Scientist: The binder covers a surface made of a glycine-rich loop, the start of the helix after it, and a neighboring patch with isoleucine, threonine and leucine side chains. The target is a phosphotransferase system EIIB component type 2/3 domain-containing protein from the Terrabacteria group.

The target sequence is: MRKIRVLVACGGGIATSTFAAEEIAKIAKSIDVPVDIIKHPLADVQAIGKEFDVCFVTSKYSRDIGCEVVSVGGLITGLDEEGATNKIKDALGRANERVNQQS

The starting minibinder, 89 residues long, is: SNVRWSFDFEKLPKEMQREIRRYVRILERVKKKYPDVHDKRYKRNFMRATRRFSRRMEKLAKKYGMSPDELLDLYIKTIWDVGRYLENN

Structure prediction before any mutation:
Amino acid sequence: MRKIRVLVACGGGIATSTFAAEEIAKIAKSIDVPVDIIKHPLADVQAIGKEFDVCFVTSKYSRDIGCEVVSVGGLITGLDEEGATNKIKDALGRANERVNQQS
Amino acid sequence: SNVRWSFDFEKLPKEMQREIRRYVRILERVKKKYPDVHDKRYKRNFMRATRRFSRRMEKLAKKYGMSPDELLDLYIKTIWDVGRYLENN
Repeated sequence: MRKIRVLVACGGGIATSTFAAEEIAKIAKSIDVPVDIIKHPLADVQAIGKEFDVCFVTSKYSRDIGCEVVSVGGLITGLDEEGATNKIKDALGRANERVNQQS
Repeated sequence: SNVRWSFDFEKLPKEMQREIRRYVRILERVKKKYPDVHDKRYKRNFMRATRRFSRRMEKLAKKYGMSPDELLDLYIKTIWDVGRYLENN
């Protein structure tokens, strides 16, 4: 059983990426999914996406980076916080199943 | 100093321009009061201001016929540009 490698990408500087990463870590803890979270600029994600099990972005993003990409702008905007939280739970659950719960 | 906008700020409806300028002023005050971005008080005040800004912009988007996708794009760019501005000033 290994920790899920999580990429967090935001275009808005250290404050917004840090807040997003902190919220994702809290959500992962709430569903008992152990994670390693790495933050990178959005510009870098195509080059490194294959190294991760899931990527969360705070904007629309549709390019293939070698792992599942989930848009979670609602974490920062507050417009649909519950929806963003549910998307994160579901994505972390899928990543955990892909990596650790294969029987 | 002025935020470097990644979109055409001057073409927005004047009411939206005013709300965006208000958001910048509020965040400038939050940063001045809580200069450490890792401070929980900075995070709490930043998120509260951002949520209030979002609700005001939703109302204006309806008034001016801006689609939800256009609003989300504008809103994310605004938060990003202000965030970079505050880090550099």

Colleague: All the structures and binding effects here are inferred by computation, not observed in experiments. Each variant is compared with its parent, the best design up to that point.

Scientist: What does W80L do, in the binder's third helix?

Colleague: Trp80 lies against the target's Cys10, Gly11, Gly12 and Ser59. With leucine, predicted binding is essentially unchanged. Leu80 still covers both glycines and also reaches target Ile76, which suggests that the large ring is dispensable.

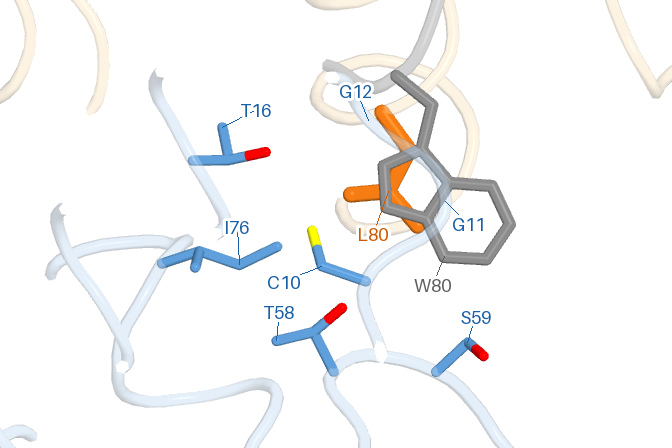
W80L is shown with the old side chain in gray, the new one in orange and target residues, including Gly11, Gly12 and Ile76, in blue. These views use one predicted model apiece and draw its polar contacts as dashes; the description keeps to bonds found in a majority of the models.

Scientist: And W80Y, which keeps an aromatic ring?

Colleague: It replaces the same tryptophan on the glycine-rich loop, and is computed to be neutral. Tyr80 rests on target Cys10, Gly11 and Gly12 and hydrogen-bonds to Thr58, with no evident benefit. The starting design remains the parent.

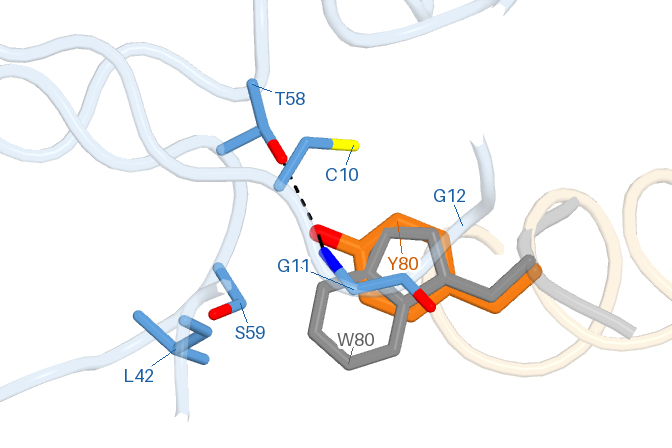
W80Y is shown beside target Cys10, Gly11, Gly12 and Thr58.

Scientist: What about I79A, one position earlier?

Colleague: The binder's Ile79 sits against target Ile76. The variant underperforms in silico. Its bound position cannot be modelled reliably, so there are no new contacts to describe, though alanine may simply be too short to cover that nonpolar patch.

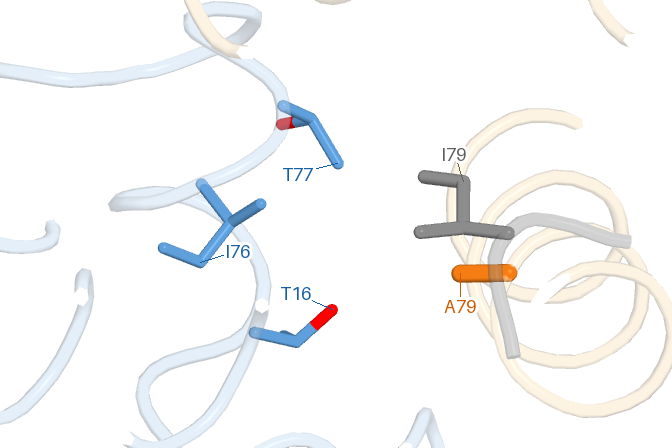
I79A is shown with target Thr16, Ile76 and Thr77.

Scientist: In the second helix, how does K43I fare?

Colleague: Lys43 lies on target Phe19 and forms salt bridges with Glu22 and Glu23, but it is also near the like-charged target Lys26. The mutation is computed to be strongly favorable, and this variant becomes the parent. Ile43 settles against target Ala15 and Thr18, and the surrounding contacts shift. Binder Val37 and His38 now meet target Ile14, binder Phe46 moves from target Thr16 and Phe19 to Ala15, and binder Tyr42 also leaves Phe19. Removing the long, charged lysine may allow a better seating that outweighs the lost salt bridges.

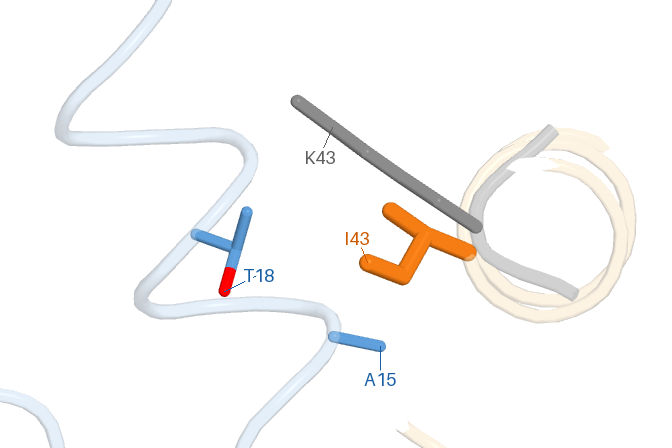
K43I is shown near target Ala15 and Thr18, with the old binder laid onto the new pose.

Scientist: What happens with I79W and W80H together?

Colleague: In this parent, Ile79 only grazes target Gly12, Thr16 and Ile76, while Trp80 contacts target Gly11, Gly12, Leu42 and Ser59. Predicted binding is about the same, so neither is kept. Trp79 presses on target Ile76 and Thr77, but His80 retains only Gly11. Binder Arg51 gains a hydrogen bond to the target backbone as binder Arg84 loses its own, so gains and losses may cancel.

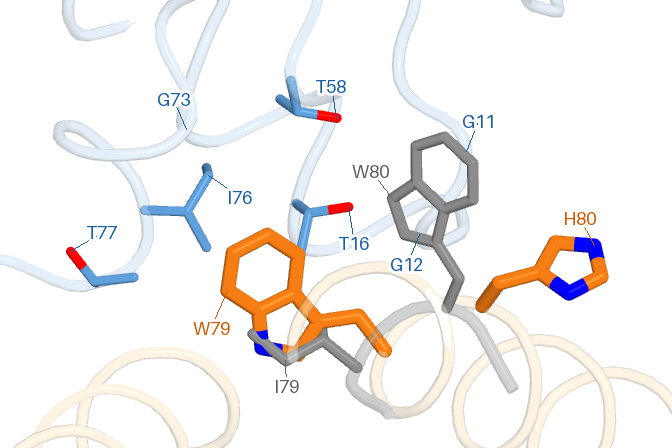
I79W and W80H are shown with target Gly11, Gly12, Ile76 and Thr77.

Scientist: And E58Y, in the second helix?

Colleague: Glu58 leans on Leu79 in a target loop. The variant matches the parent in silico. Tyr58 leans on the same leucine, and its ring finds no additional partner.

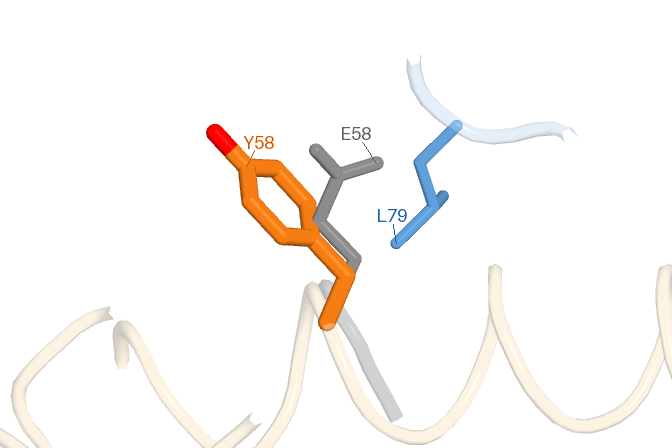
E58Y is shown next to target Leu79.

Scientist: How about T50I with R84N?

Colleague: Thr50, in the second helix, brushes target Ile76, and Arg84, in the third, hydrogen-bonds to the backbone of target Gly11. Predicted binding is reduced. Ile50 fits against target Ile76, and binder Arg51 bonds to that residue's backbone, but Asn84 has no stable partner. The cost could come from the lost Gly11 bond or from extra bulk at position 50; the pair does not separate them.

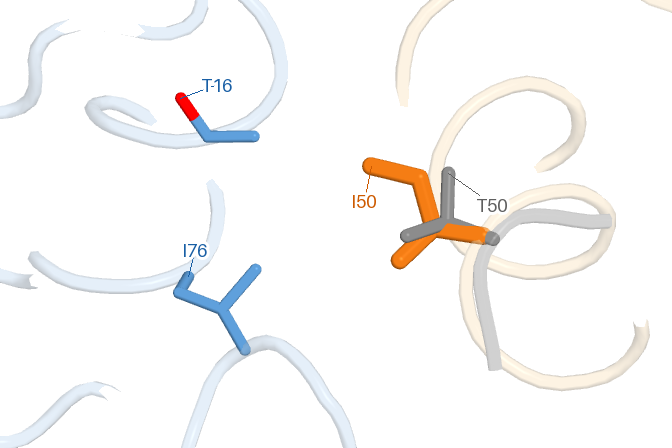
T50I is shown with target Thr16 and Ile76.

Scientist: What does R84G do alongside E87D?

Colleague: Arg84 has that Gly11 bond, while Glu87, a helical turn further on, contacts target Gly13 and Ile14 and bonds to the Ile14 backbone. The pair is computed to be neutral. Gly84 makes no lasting contact, Asp87 preserves the glutamate's interactions, and binder Tyr42 picks up target Ala15. The arginine's bond therefore seems expendable, at least in this setting.

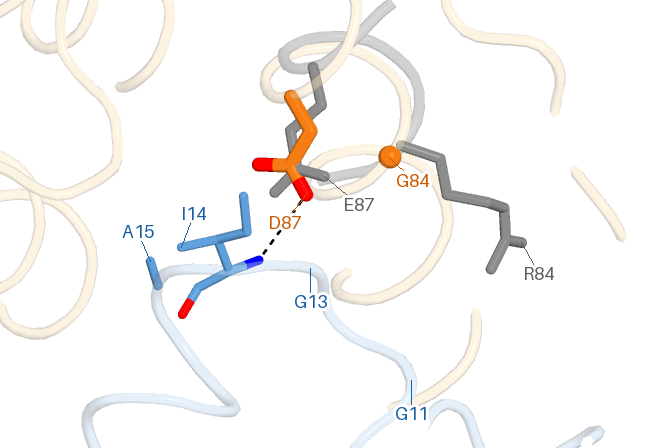
R84G and E87D are shown with target Gly11, Gly13, Ile14 and Ala15.

Scientist: And R55F combined with E87F?

Colleague: Arg55, in the second helix, just reaches target Leu79, and Glu87 holds target Gly13 and Ile14 as before. This combination is computed to be unfavorable. Phe55 stays marginal, Phe87 has no consistent contact, and several contacts elsewhere rearrange. A phenyl ring cannot replace a carboxylate as a hydrogen-bond acceptor, which is a plausible cause, although neither mutation is tested alone.

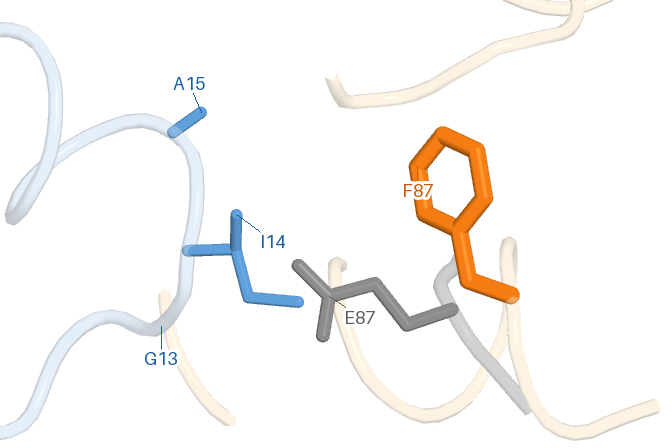
E87F is shown beside target Gly13, Ile14 and Ala15.

Scientist: What about F46L?

Colleague: Phe46, in the second helix, rests on target Ala15. Predicted binding is sharply reduced. Leu46 still touches Ala15, and binder Tyr42 joins it there, so the contacts do not explain the drop. The ring might fill space or brace the binder's helices in a way leucine cannot.

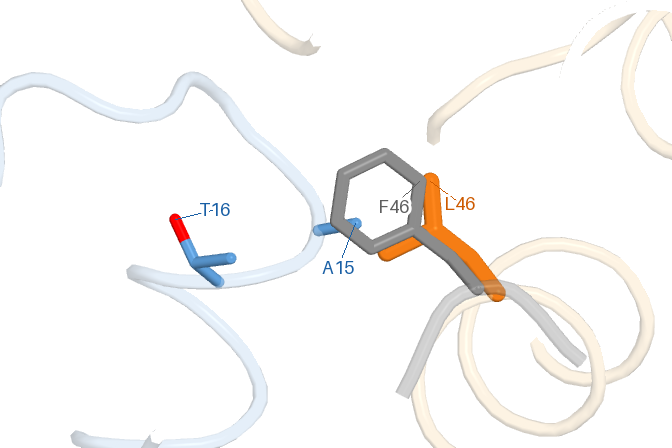
F46L is shown with target Ala15 and Thr16.

Scientist: Back in the third helix, what does G83E do?

Colleague: Gly83 makes only glancing contact with target Gly12. The variant outperforms the parent in silico and takes its place, carrying K43I along. Glu83 nestles against target Gly12, Gly13 and Thr16, with hydrogen bonds to the backbone of Gly13, Ile14, Ala15 and Thr16 and to the Thr16 side chain. Backbone NH groups in the first turn of a helix lack their usual partners and often welcome an anion, so the carboxylate probably caps this target helix.

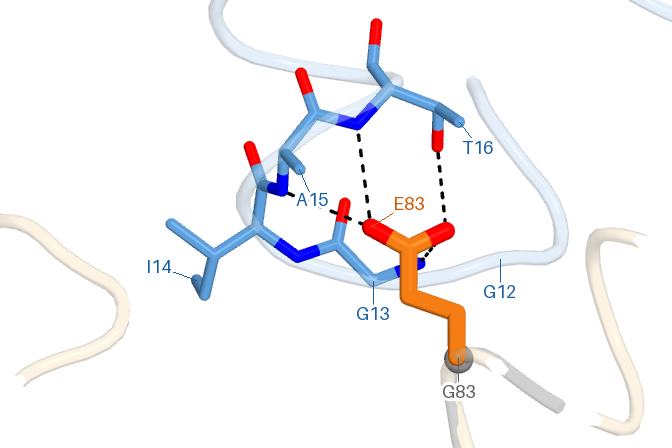
G83E is shown with target Gly12, Gly13, Ile14, Ala15 and Thr16.

Scientist: How do Y75L and W80D fare in that same binder helix?

Colleague: Tyr75 lies across target Thr77 and Leu79, and Trp80 covers target Gly11, Gly12 and Ser59. Predicted binding is greatly improved, and both mutations pass into the parent. Leu75 keeps the Thr77 contact, while Asp80 stays on the glycines and hydrogen-bonds to the Gly12 backbone. The binder's own Ile76 now reaches target Ser59 and Gly73, and its Tyr42 meets target Ala15. Smaller side chains may let the helix sit closer, but the credit belongs to the pair.

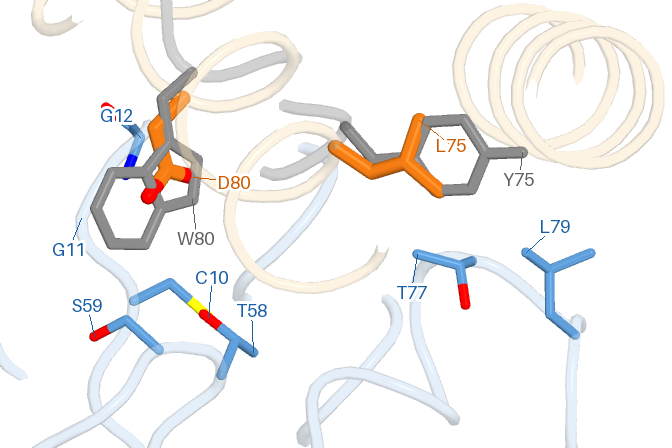
Y75L and W80D are shown with target Gly11, Gly12, Ser59, Thr77 and Leu79.

Scientist: What about R55T?

Colleague: Arg55 is still at the fringe, skimming target Leu79. The mutation is computed to make little difference. Thr55 skims the same leucine, so this position probably contributes little.

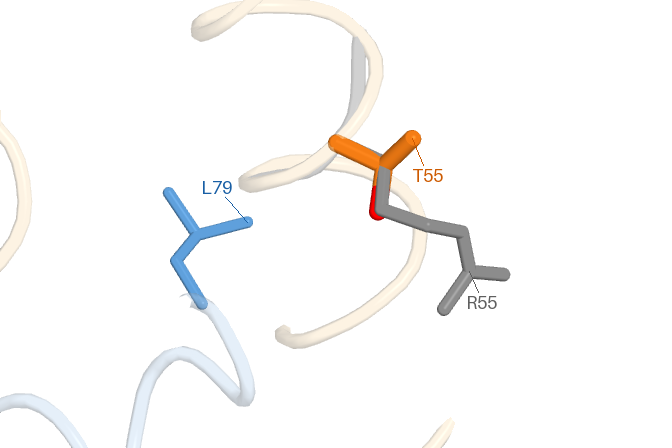
R55T is shown near target Leu79.

Scientist: And I79V?

Colleague: Binder Ile79 is in contact with target Ile76 in this parent. Predicted binding is effectively unchanged. Val79 only brushes target Thr16 and Ile76, and binder Glu87 loses its packing against target Ile14. Valine may retain enough nonpolar bulk where alanine does not, though those two variants have different parents.

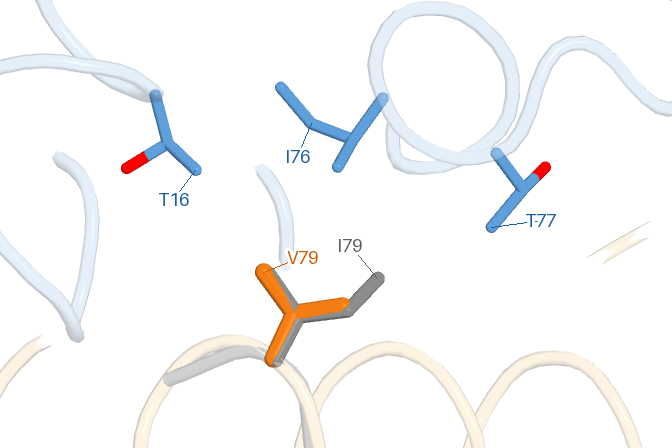
I79V is shown with target Thr16, Ile76 and Thr77.

Scientist: What does H38L do, in the loop before the second helix?

Colleague: His38 sits against target Ile14. The variant performs on a par with the parent in silico. Leu38 makes only faint contact there, which suggests that close packing from this position is optional.

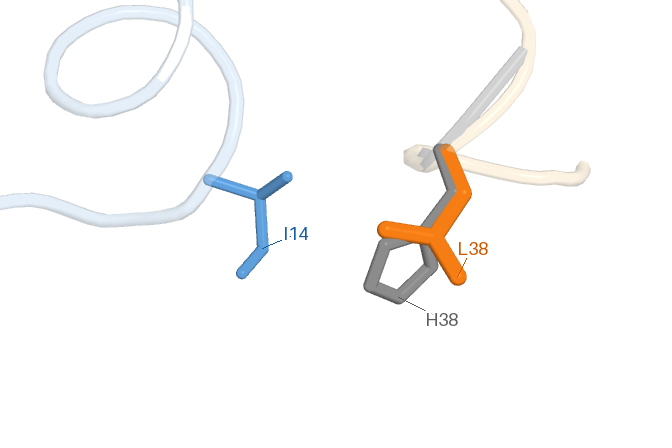
H38L is shown beside target Ile14.

Scientist: How about D80N, which removes a charge?

Colleague: Asp80 touches target Gly11 and Gly12 and bonds to the Gly12 backbone. The swap is computed to be neutral, and aspartate stays. Asn80 reproduces those interactions, so a negative charge appears unnecessary here.

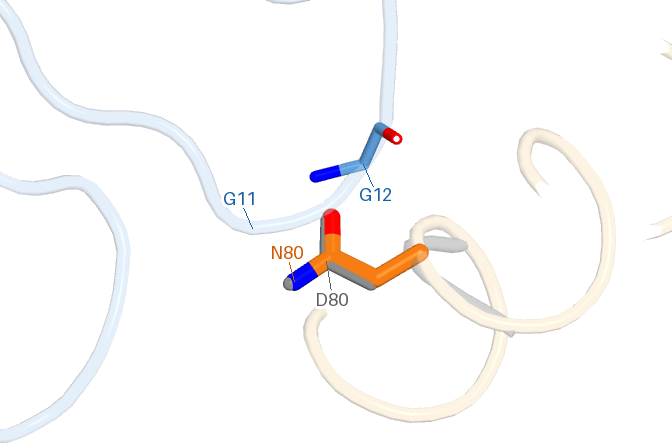
D80N is shown with target Gly11 and Gly12.

Scientist: And T50N?

Colleague: Thr50 has just a light touch on target Ile76. Predicted binding holds steady. Asn50 grazes target Thr16, Ile76 and Thr77, while binder Met47 loses contact with Thr16. Either small polar residue seems acceptable, which leaves the effect of isoleucine here unresolved.

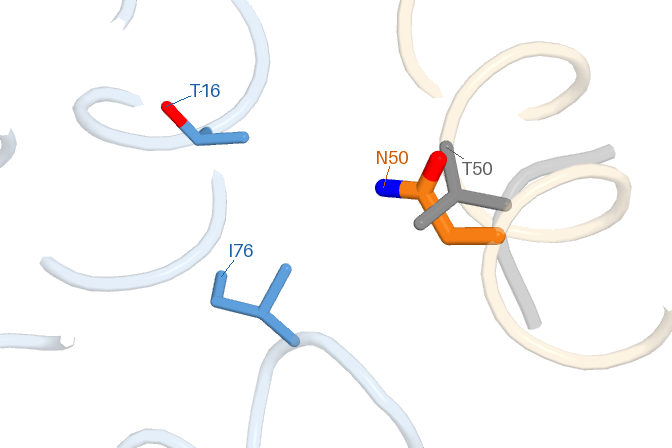
T50N is shown near target Thr16 and Ile76.

Scientist: What happens with M47I?

Colleague: Met47, in the second helix, spans target Thr16, Phe19 and Ile76. The variant is level with the parent in silico. Ile47 keeps only Phe19, and the binder's Ile76 parts from the target's Ile76. The contacts do not explain why these losses carry no apparent cost.

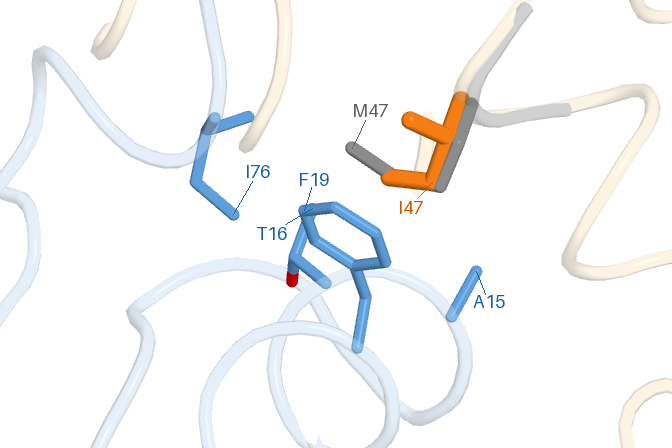
M47I is shown with target Ala15, Thr16, Phe19 and Ile76.

Scientist: And V37Y together with I43Q?

Colleague: Val37, in the binder's loop, touches target Ile14, and Ile43 touches target Ala15 and Thr18. Predicted binding is about unchanged, so the parent stands. Tyr37 stays on Ile14 and Gln43 on Ala15. Binder Lys40 gains a salt bridge to target Glu22, while binder His38, Tyr42 and Glu87 lose packing contacts. Since glutamine is tolerated in this pair, the predicted benefit of K43I may owe more to removing lysine than to adding isoleucine in particular.

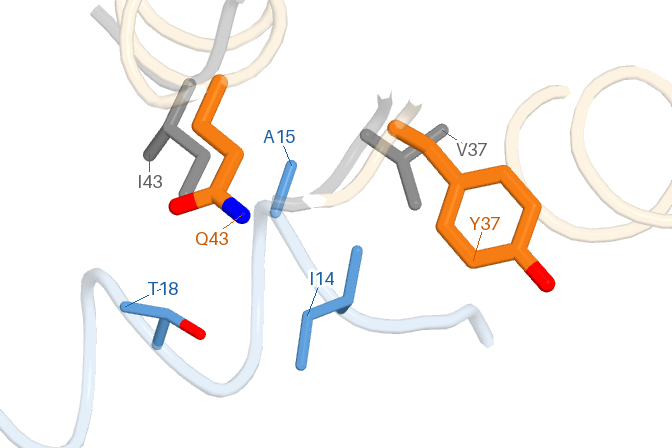
V37Y and I43Q are shown with target Ile14, Ala15 and Thr18.

Scientist: Which design comes out best overall?

Colleague: The one carrying K43I, Y75L, W80D and G83E. It far outperforms the starting design in silico, and its interface is modelled with confidence.

Its sequence is: SNVRWSFDFEKLPKEMQREIRRYVRILERVKKKYPDVHDKRYIRNFMRATRRFSRRMEKLAKKYGMSPDELLDLLIKTIDDVERYLENN

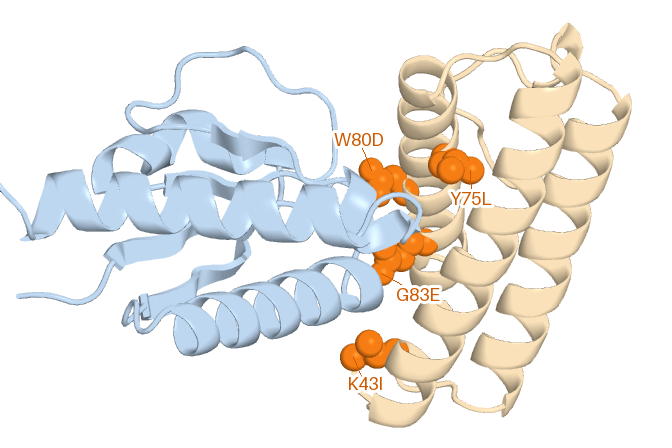
The whole final complex is shown with the target in pale blue, the binder in pale orange and the side chains that differ from the start as orange spheres.

Scientist: So what does this target want from a binder?

Colleague: The predictions favor hydrogen-bond acceptors facing the backbone of the target's glycine-rich loop and the helix start beside it. Binder Glu83 is the clearest case. Around it, aspartate or asparagine suits position 80, and glutamate or aspartate at 87 can bond to the backbone of target Ile14.

They also favor phenylalanine at binder position 46 and an uncharged residue such as isoleucine at 43, both against target Ala15. Facing target Ile76 and Thr77, they favor a nonpolar side chain at least as large as valine at 79, and leucine at 75 when paired with the small polar residue at 80. Binder positions 37, 38, 47 and 58 tolerate the replacements tried, as does 55 with threonine.

The choices to avoid, by these predictions, are lysine at 43, leucine at 46 and alanine at 79, along with T50I paired with R84N and R55F paired with E87F. No variant that introduces a new aromatic side chain improves predicted binding, so this surface seems to reward a close fit and satisfied backbone groups more than added bulk.